The target is nitrogen regulatory protein P-II from Alphaproteobacteria. Its binding site spans a helix, a neighboring strand and nearby loops.

Target sequence: MIPDLHDKLRLELIIESPALRRAEDILSEANVHGWTVLPAISGFDGRRRWSRGTDISTATDMVVLICVGDENILLPLLSKLHTLLKRHIGVLDIMKVQVLRDAEF

The starting binder was a 123-residue nanobody: QVQLVETGGGLVQAGGSLRLSCVASGGTISDYFVGWFRQAPGKERDFVAGILVKNGDTYYQDSVKGRFTISRDNAKNTVYLQMNSLKPEDTAVYYCKAFRLQTKLGGKADDVWGRGTLVTVSS

Numbering runs sequentially along each chain and follows no antibody scheme. All structures and outcomes were computed rather than measured, so each statement about binding is a prediction from a modeled interface.

The first mutant combined Y to F at position 59 with K to Y at position 108, and the predicted effect on binding was about neutral. In CDR2, either ring at 59 lay against target L9, L75, I94 and K96, suggesting that the hydroxyl added little. In CDR3, neither residue at 108 kept up a target contact. The starting design remained the current lead.

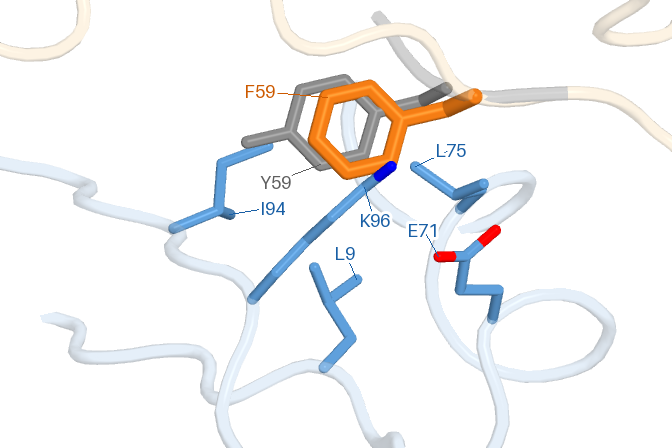
Y to F at position 59 near target L9, L75, I94 and K96, with the old side chain gray, the new one orange and target residues blue. The close-ups each come from a single predicted structure, whose polar contacts are dashed; some don't hold up in repeat predictions, and the text doesn't count them.

With R to L at position 100 and K to P at position 108, predicted affinity held roughly steady. Binder residue 100 hydrogen-bonded to target H82 through its backbone, which leucine could also supply, and 108 still had no lasting contact. Binder L105 picked up target I89, but the edits were not kept.

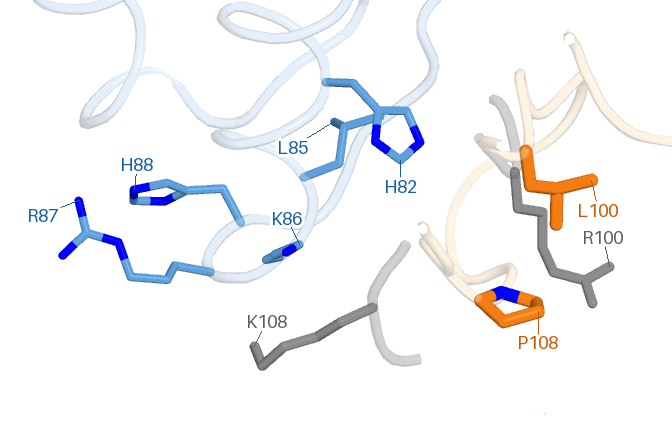
R to L at position 100 and K to P at position 108, near target H82 and L85 through H88.

The mutant with F to M at position 99 and T to S at position 103 was predicted to engage the target more strongly, and became the current lead. Binder M99 kept the ring's contacts with target L78 and H82 and added S79, perhaps because a flexible chain fitted the helix better. Residue 103 only grazed target G90 in either form. In the framework, Q61 gained target N72 and F37 lost target S79. Neither CDR3 edit was tested alone.

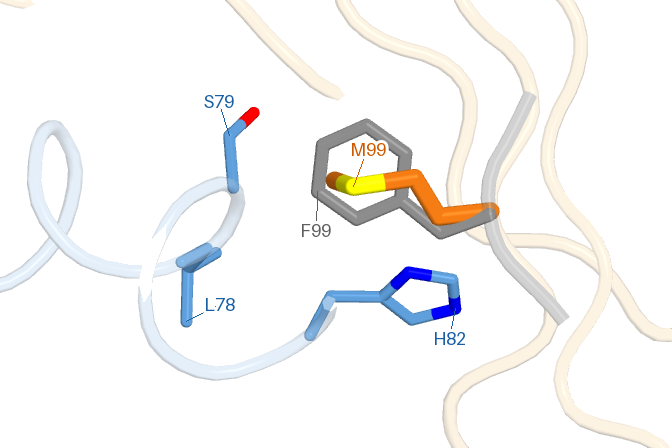
F to M at position 99 beside target L78, S79 and H82.

Given M to V at position 99 and D to Y at position 111, predicted binding dropped sharply. No reliable pose emerged, so the new contacts are unknown. Binder D111 had formed a salt bridge with target K86, which neutral tyrosine cannot do, and valine may have been too short to follow the helix.

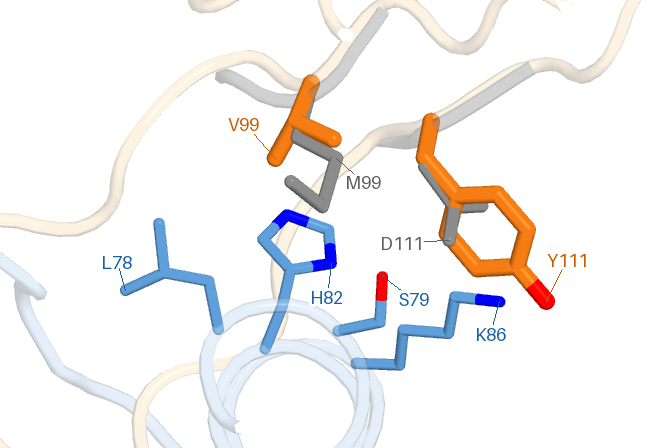
M to V at position 99 and D to Y at position 111, overlaid on the earlier pose near target L78, S79, H82 and K86.

Together, L to K at position 52 and R to S at position 100 were beneficial for modeled binding, and both were carried forward. In CDR2, L52 had only brushed target I94. Lysine packed against it, hydrogen-bonded to its backbone and formed a salt bridge with target D93. Binder S100 made a backbone hydrogen bond to target H82, which R100 had by then scarcely touched. Binder Y59 also bonded to the target I94 backbone, while binder Q61 lost target N72. The new charge pair is a plausible cause, though it was not isolated.

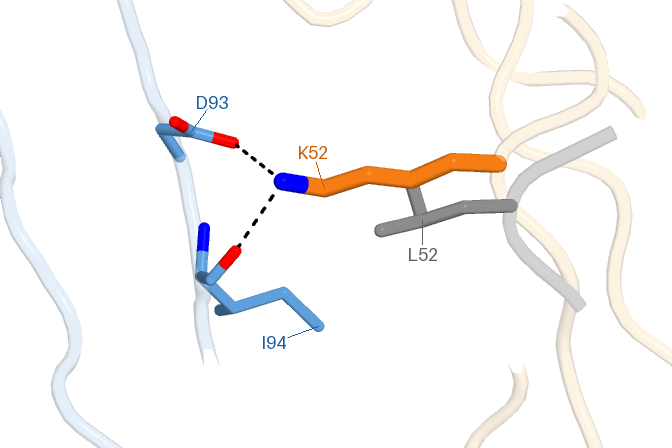
L to K at position 52 beside target D93 and I94.

With Y to F at position 59 and K to Y at position 108 tried on this new background, the modeled complex seemed more tightly bound, and the mutant became the current lead. Binder F59 gave up the hydrogen bond to target I94 but kept its packing. Where binder K108 now touched target K86, the broad tyrosine ring covered K86, R87, H88 and I89, and binder S103 also reached I89. The same pair had been neutral earlier, so the intervening edits may have positioned CDR3 to use the ring.

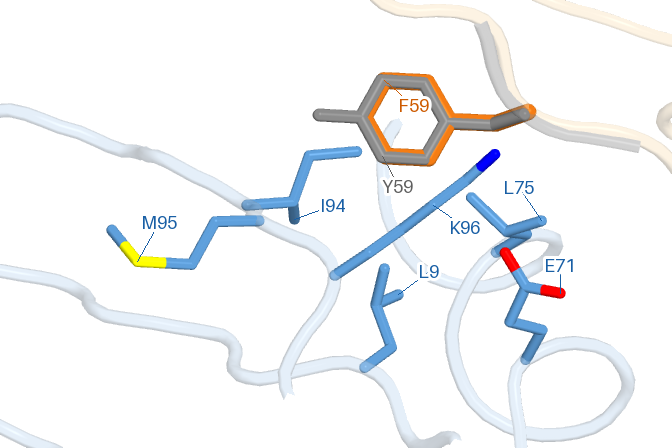
Y to F at position 59 among target L9, L75, I94, M95 and K96.

The effect of M to F at position 99 and Y to R at position 108, judged against the current lead, was a reduction in predicted binding. Binder F99 added target L78 to the H82 contact. Binder R108 touched target K86 and bonded to its backbone but left R87 through I89, a loss that may have outweighed the gains.

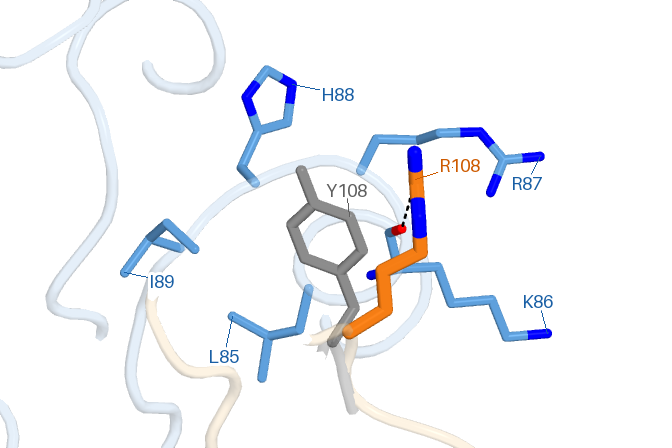
Y to R at position 108 beside target L85 through I89.

When the binder was modified by S to Y at position 100 and L to Y at position 105, its computed affinity fell. Residue 100 kept its backbone bond to target H82, but binder D110 lost its own. Residue 105 shifted from target G46 and R47 to D45 and R47. The larger rings may have nudged CDR3 out of place.

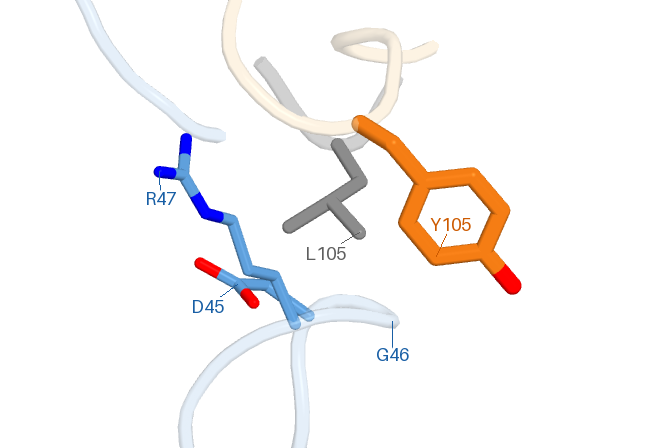
L to Y at position 105 near target D45, G46 and R47.

The mutant with F to L at position 59 and A to G at position 109 was predicted to bind far less strongly than the current lead, and could not be placed with confidence. Leucine may have covered target L9, L75, I94 and K96 less fully than the ring. Binder A109 had packed against target L85 and shared a backbone hydrogen bond with it, and glycine would remove the methyl group and could loosen the loop.

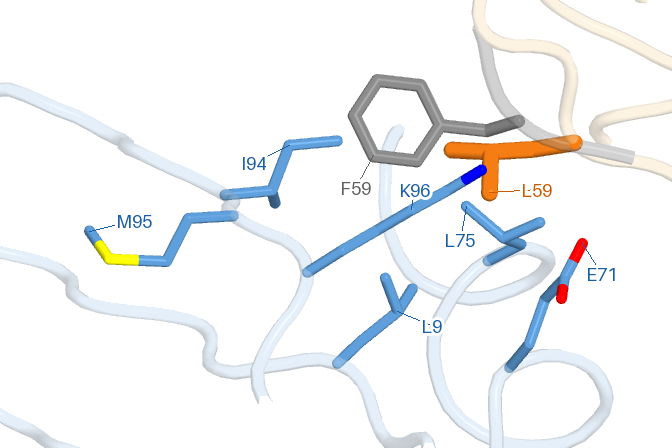
F to L at position 59 near target L9, L75, I94 and K96.

Modeled binding, given L to I at position 105 and A to L at position 109, dropped steeply. Residue 105 traded target G46 and R47 for I89, which binder S103 and Y108 no longer reached. Binder L109 still touched target L85 but lost the backbone bond, and binder D110 lost its bond to target H82. Leucine may have been too bulky for so close an approach.

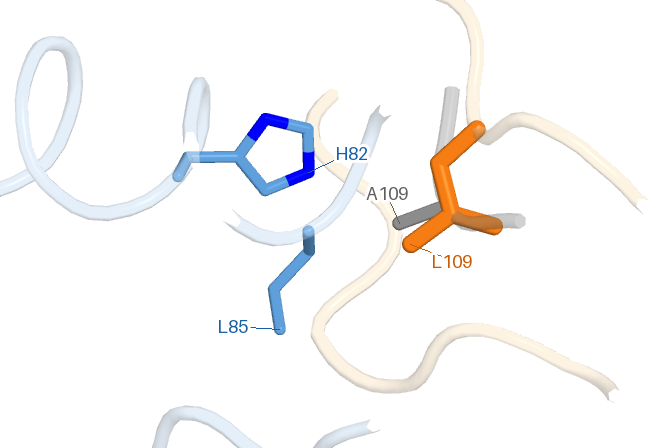
A to L at position 109 beside target H82 and L85.

For predicted binding, M to F at position 99 with S to L at position 100 was harmful. Binder F99 added target L78, binder F59 added target M95, and residue 100 kept its backbone bond to target H82. Binder D110 again lost its bond to H82, which may have mattered more than the extra packing.

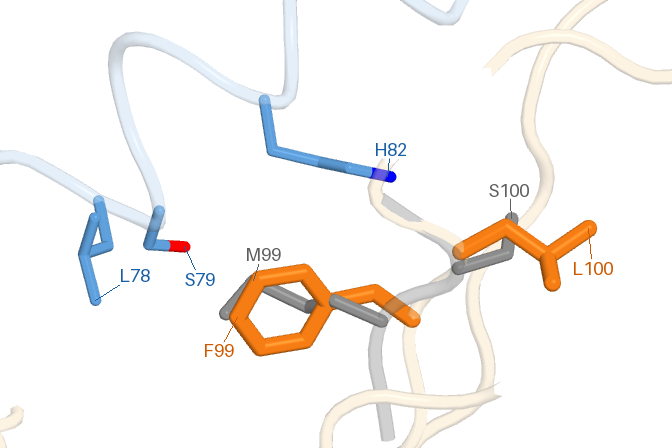
M to F at position 99 and S to L at position 100, near target L78, S79 and H82.

With Y to E at position 108 and D to Y at position 111, the modeled complex seemed much more loosely bound. Glutamate only skimmed target L85 and K86, where the ring had covered K86 through I89. Binder Y111 kept target H82 but lost the K86 salt bridge. Binder S103 and D110 also lost contacts, suggesting a wider release of CDR3.

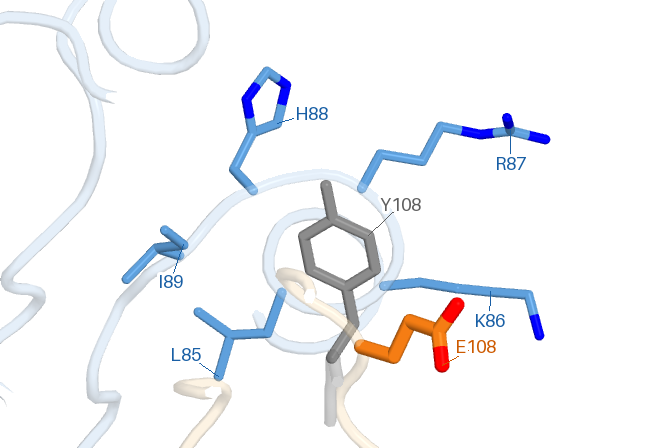
Y to E at position 108 beside target L85 through I89.

The predicted effect of M to S at position 99 and L to V at position 101 was a large reduction in binding, with no dependable pose to explain it. Binder M99 had rested on target H82, while binder L101 had packed against target L92 and paired with its backbone. Shorter side chains may have left gaps at both places.

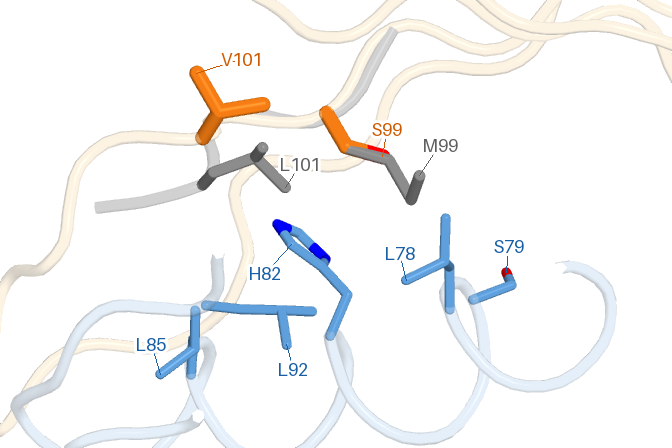
M to S at position 99 and L to V at position 101, overlaid on the earlier pose near target L78, H82, L85 and L92.

After F to M at position 33 and A to D at position 109, computed affinity fell greatly. In CDR1, methionine kept the ring's contacts with target L78 and I94. Binder D109 lost both packing and backbone bonding with target L85 and hardly reached K86, suggesting that a charge suited this nonpolar spot poorly. Binder S103 moved from target I89 to L85, amid other rearrangements.

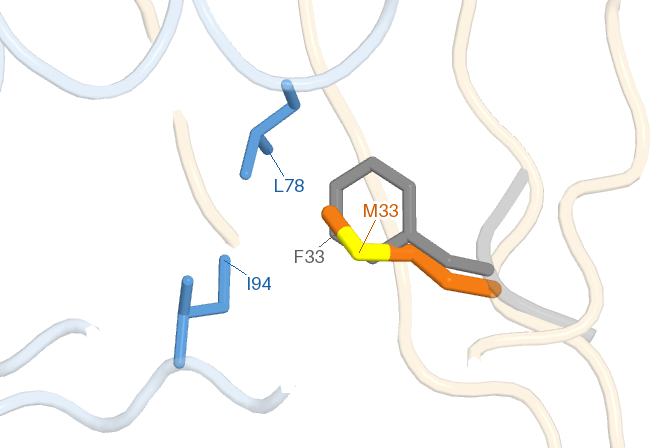
F to M at position 33 beside target L78 and I94.

The mutant with F to M at position 59 and Y to S at position 108 engaged the target far more weakly in the prediction. Binder M59 retained target L9, L75 and I94 but lost K96, and binder S108 reached only target K86. Binder K52, S103 and D111 lost packing too, so the rings may have supported contacts beyond their own.

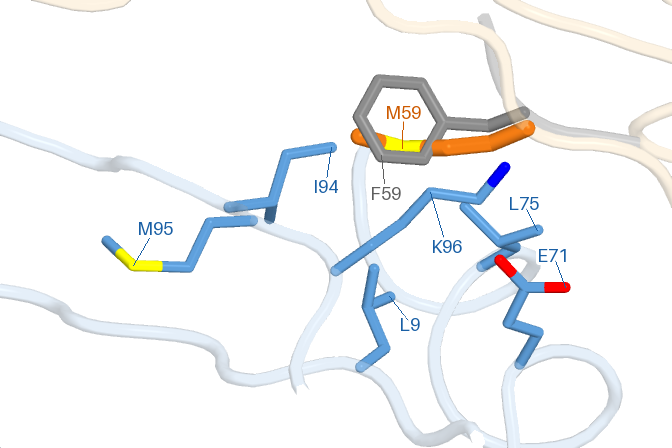
F to M at position 59 near target L9, L75, I94 and K96.

Given L to Y at position 101 and D to G at position 110, predicted binding dropped heavily, and the pose was too uncertain to read. Both original residues had made backbone hydrogen bonds, to target L92 and H82 respectively. Tyrosine may have crowded the strand, or glycine made CDR3 too flexible.

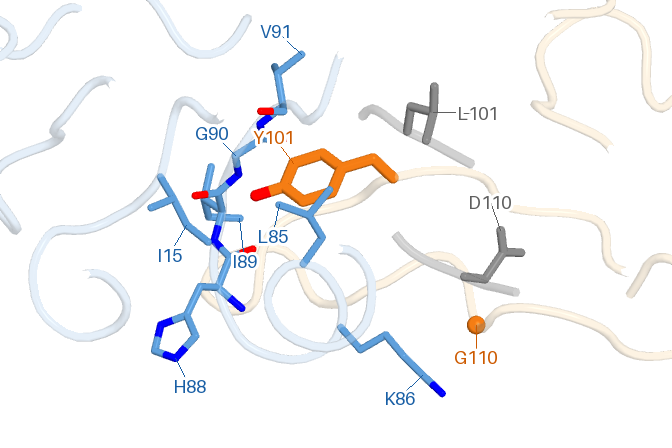
L to Y at position 101 and D to G at position 110, overlaid on the earlier pose near target I15, L85, K86 and H88 through V91.

The best design carried K52, F59, M99, S100, S103 and Y108. It was predicted to bind far better than the start, with moderate confidence in the modeled interface.

Final sequence: QVQLVETGGGLVQAGGSLRLSCVASGGTISDYFVGWFRQAPGKERDFVAGIKVKNGDTFYQDSVKGRFTISRDNAKNTVYLQMNSLKPEDTAVYYCKAMSLQSKLGGYADDVWGRGTLVTVSS

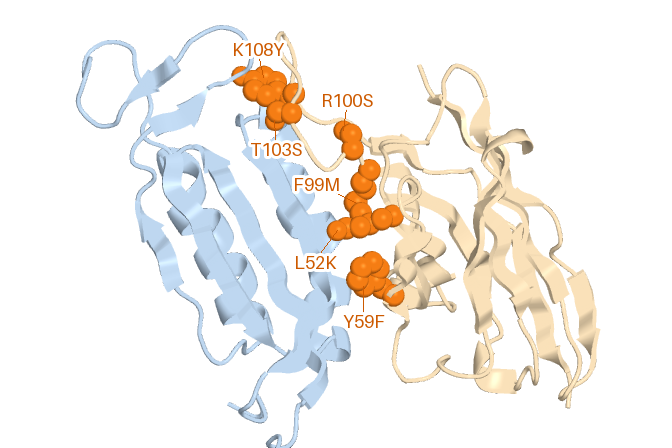
The final complex, with the target pale blue, the binder pale orange and side chains that differ from the start as orange spheres.

The predictions favor a binder that holds both the strand and the helix, although edits came in pairs and individual preferences remain inferences. On the strand side, they favor lysine at 52 opposite target D93, an aromatic ring at 59 over target L9, L75, I94 and K96, and leucine at 101 against target L92, with binder F33 covering target L78 and I94. Along the helix and the loop after it, they favor methionine at 99 and a small serine at 100 by target H82, tyrosine at 108 across target K86 through I89, alanine at 109 against target L85, and aspartate at 111 paired with target K86. They disfavor removing the rings at 59 and 108, shortening 99, resizing 101 or 109, losing the charge at 111, and introducing glycine at 109 or 110, where the binder's backbone bonds to the target.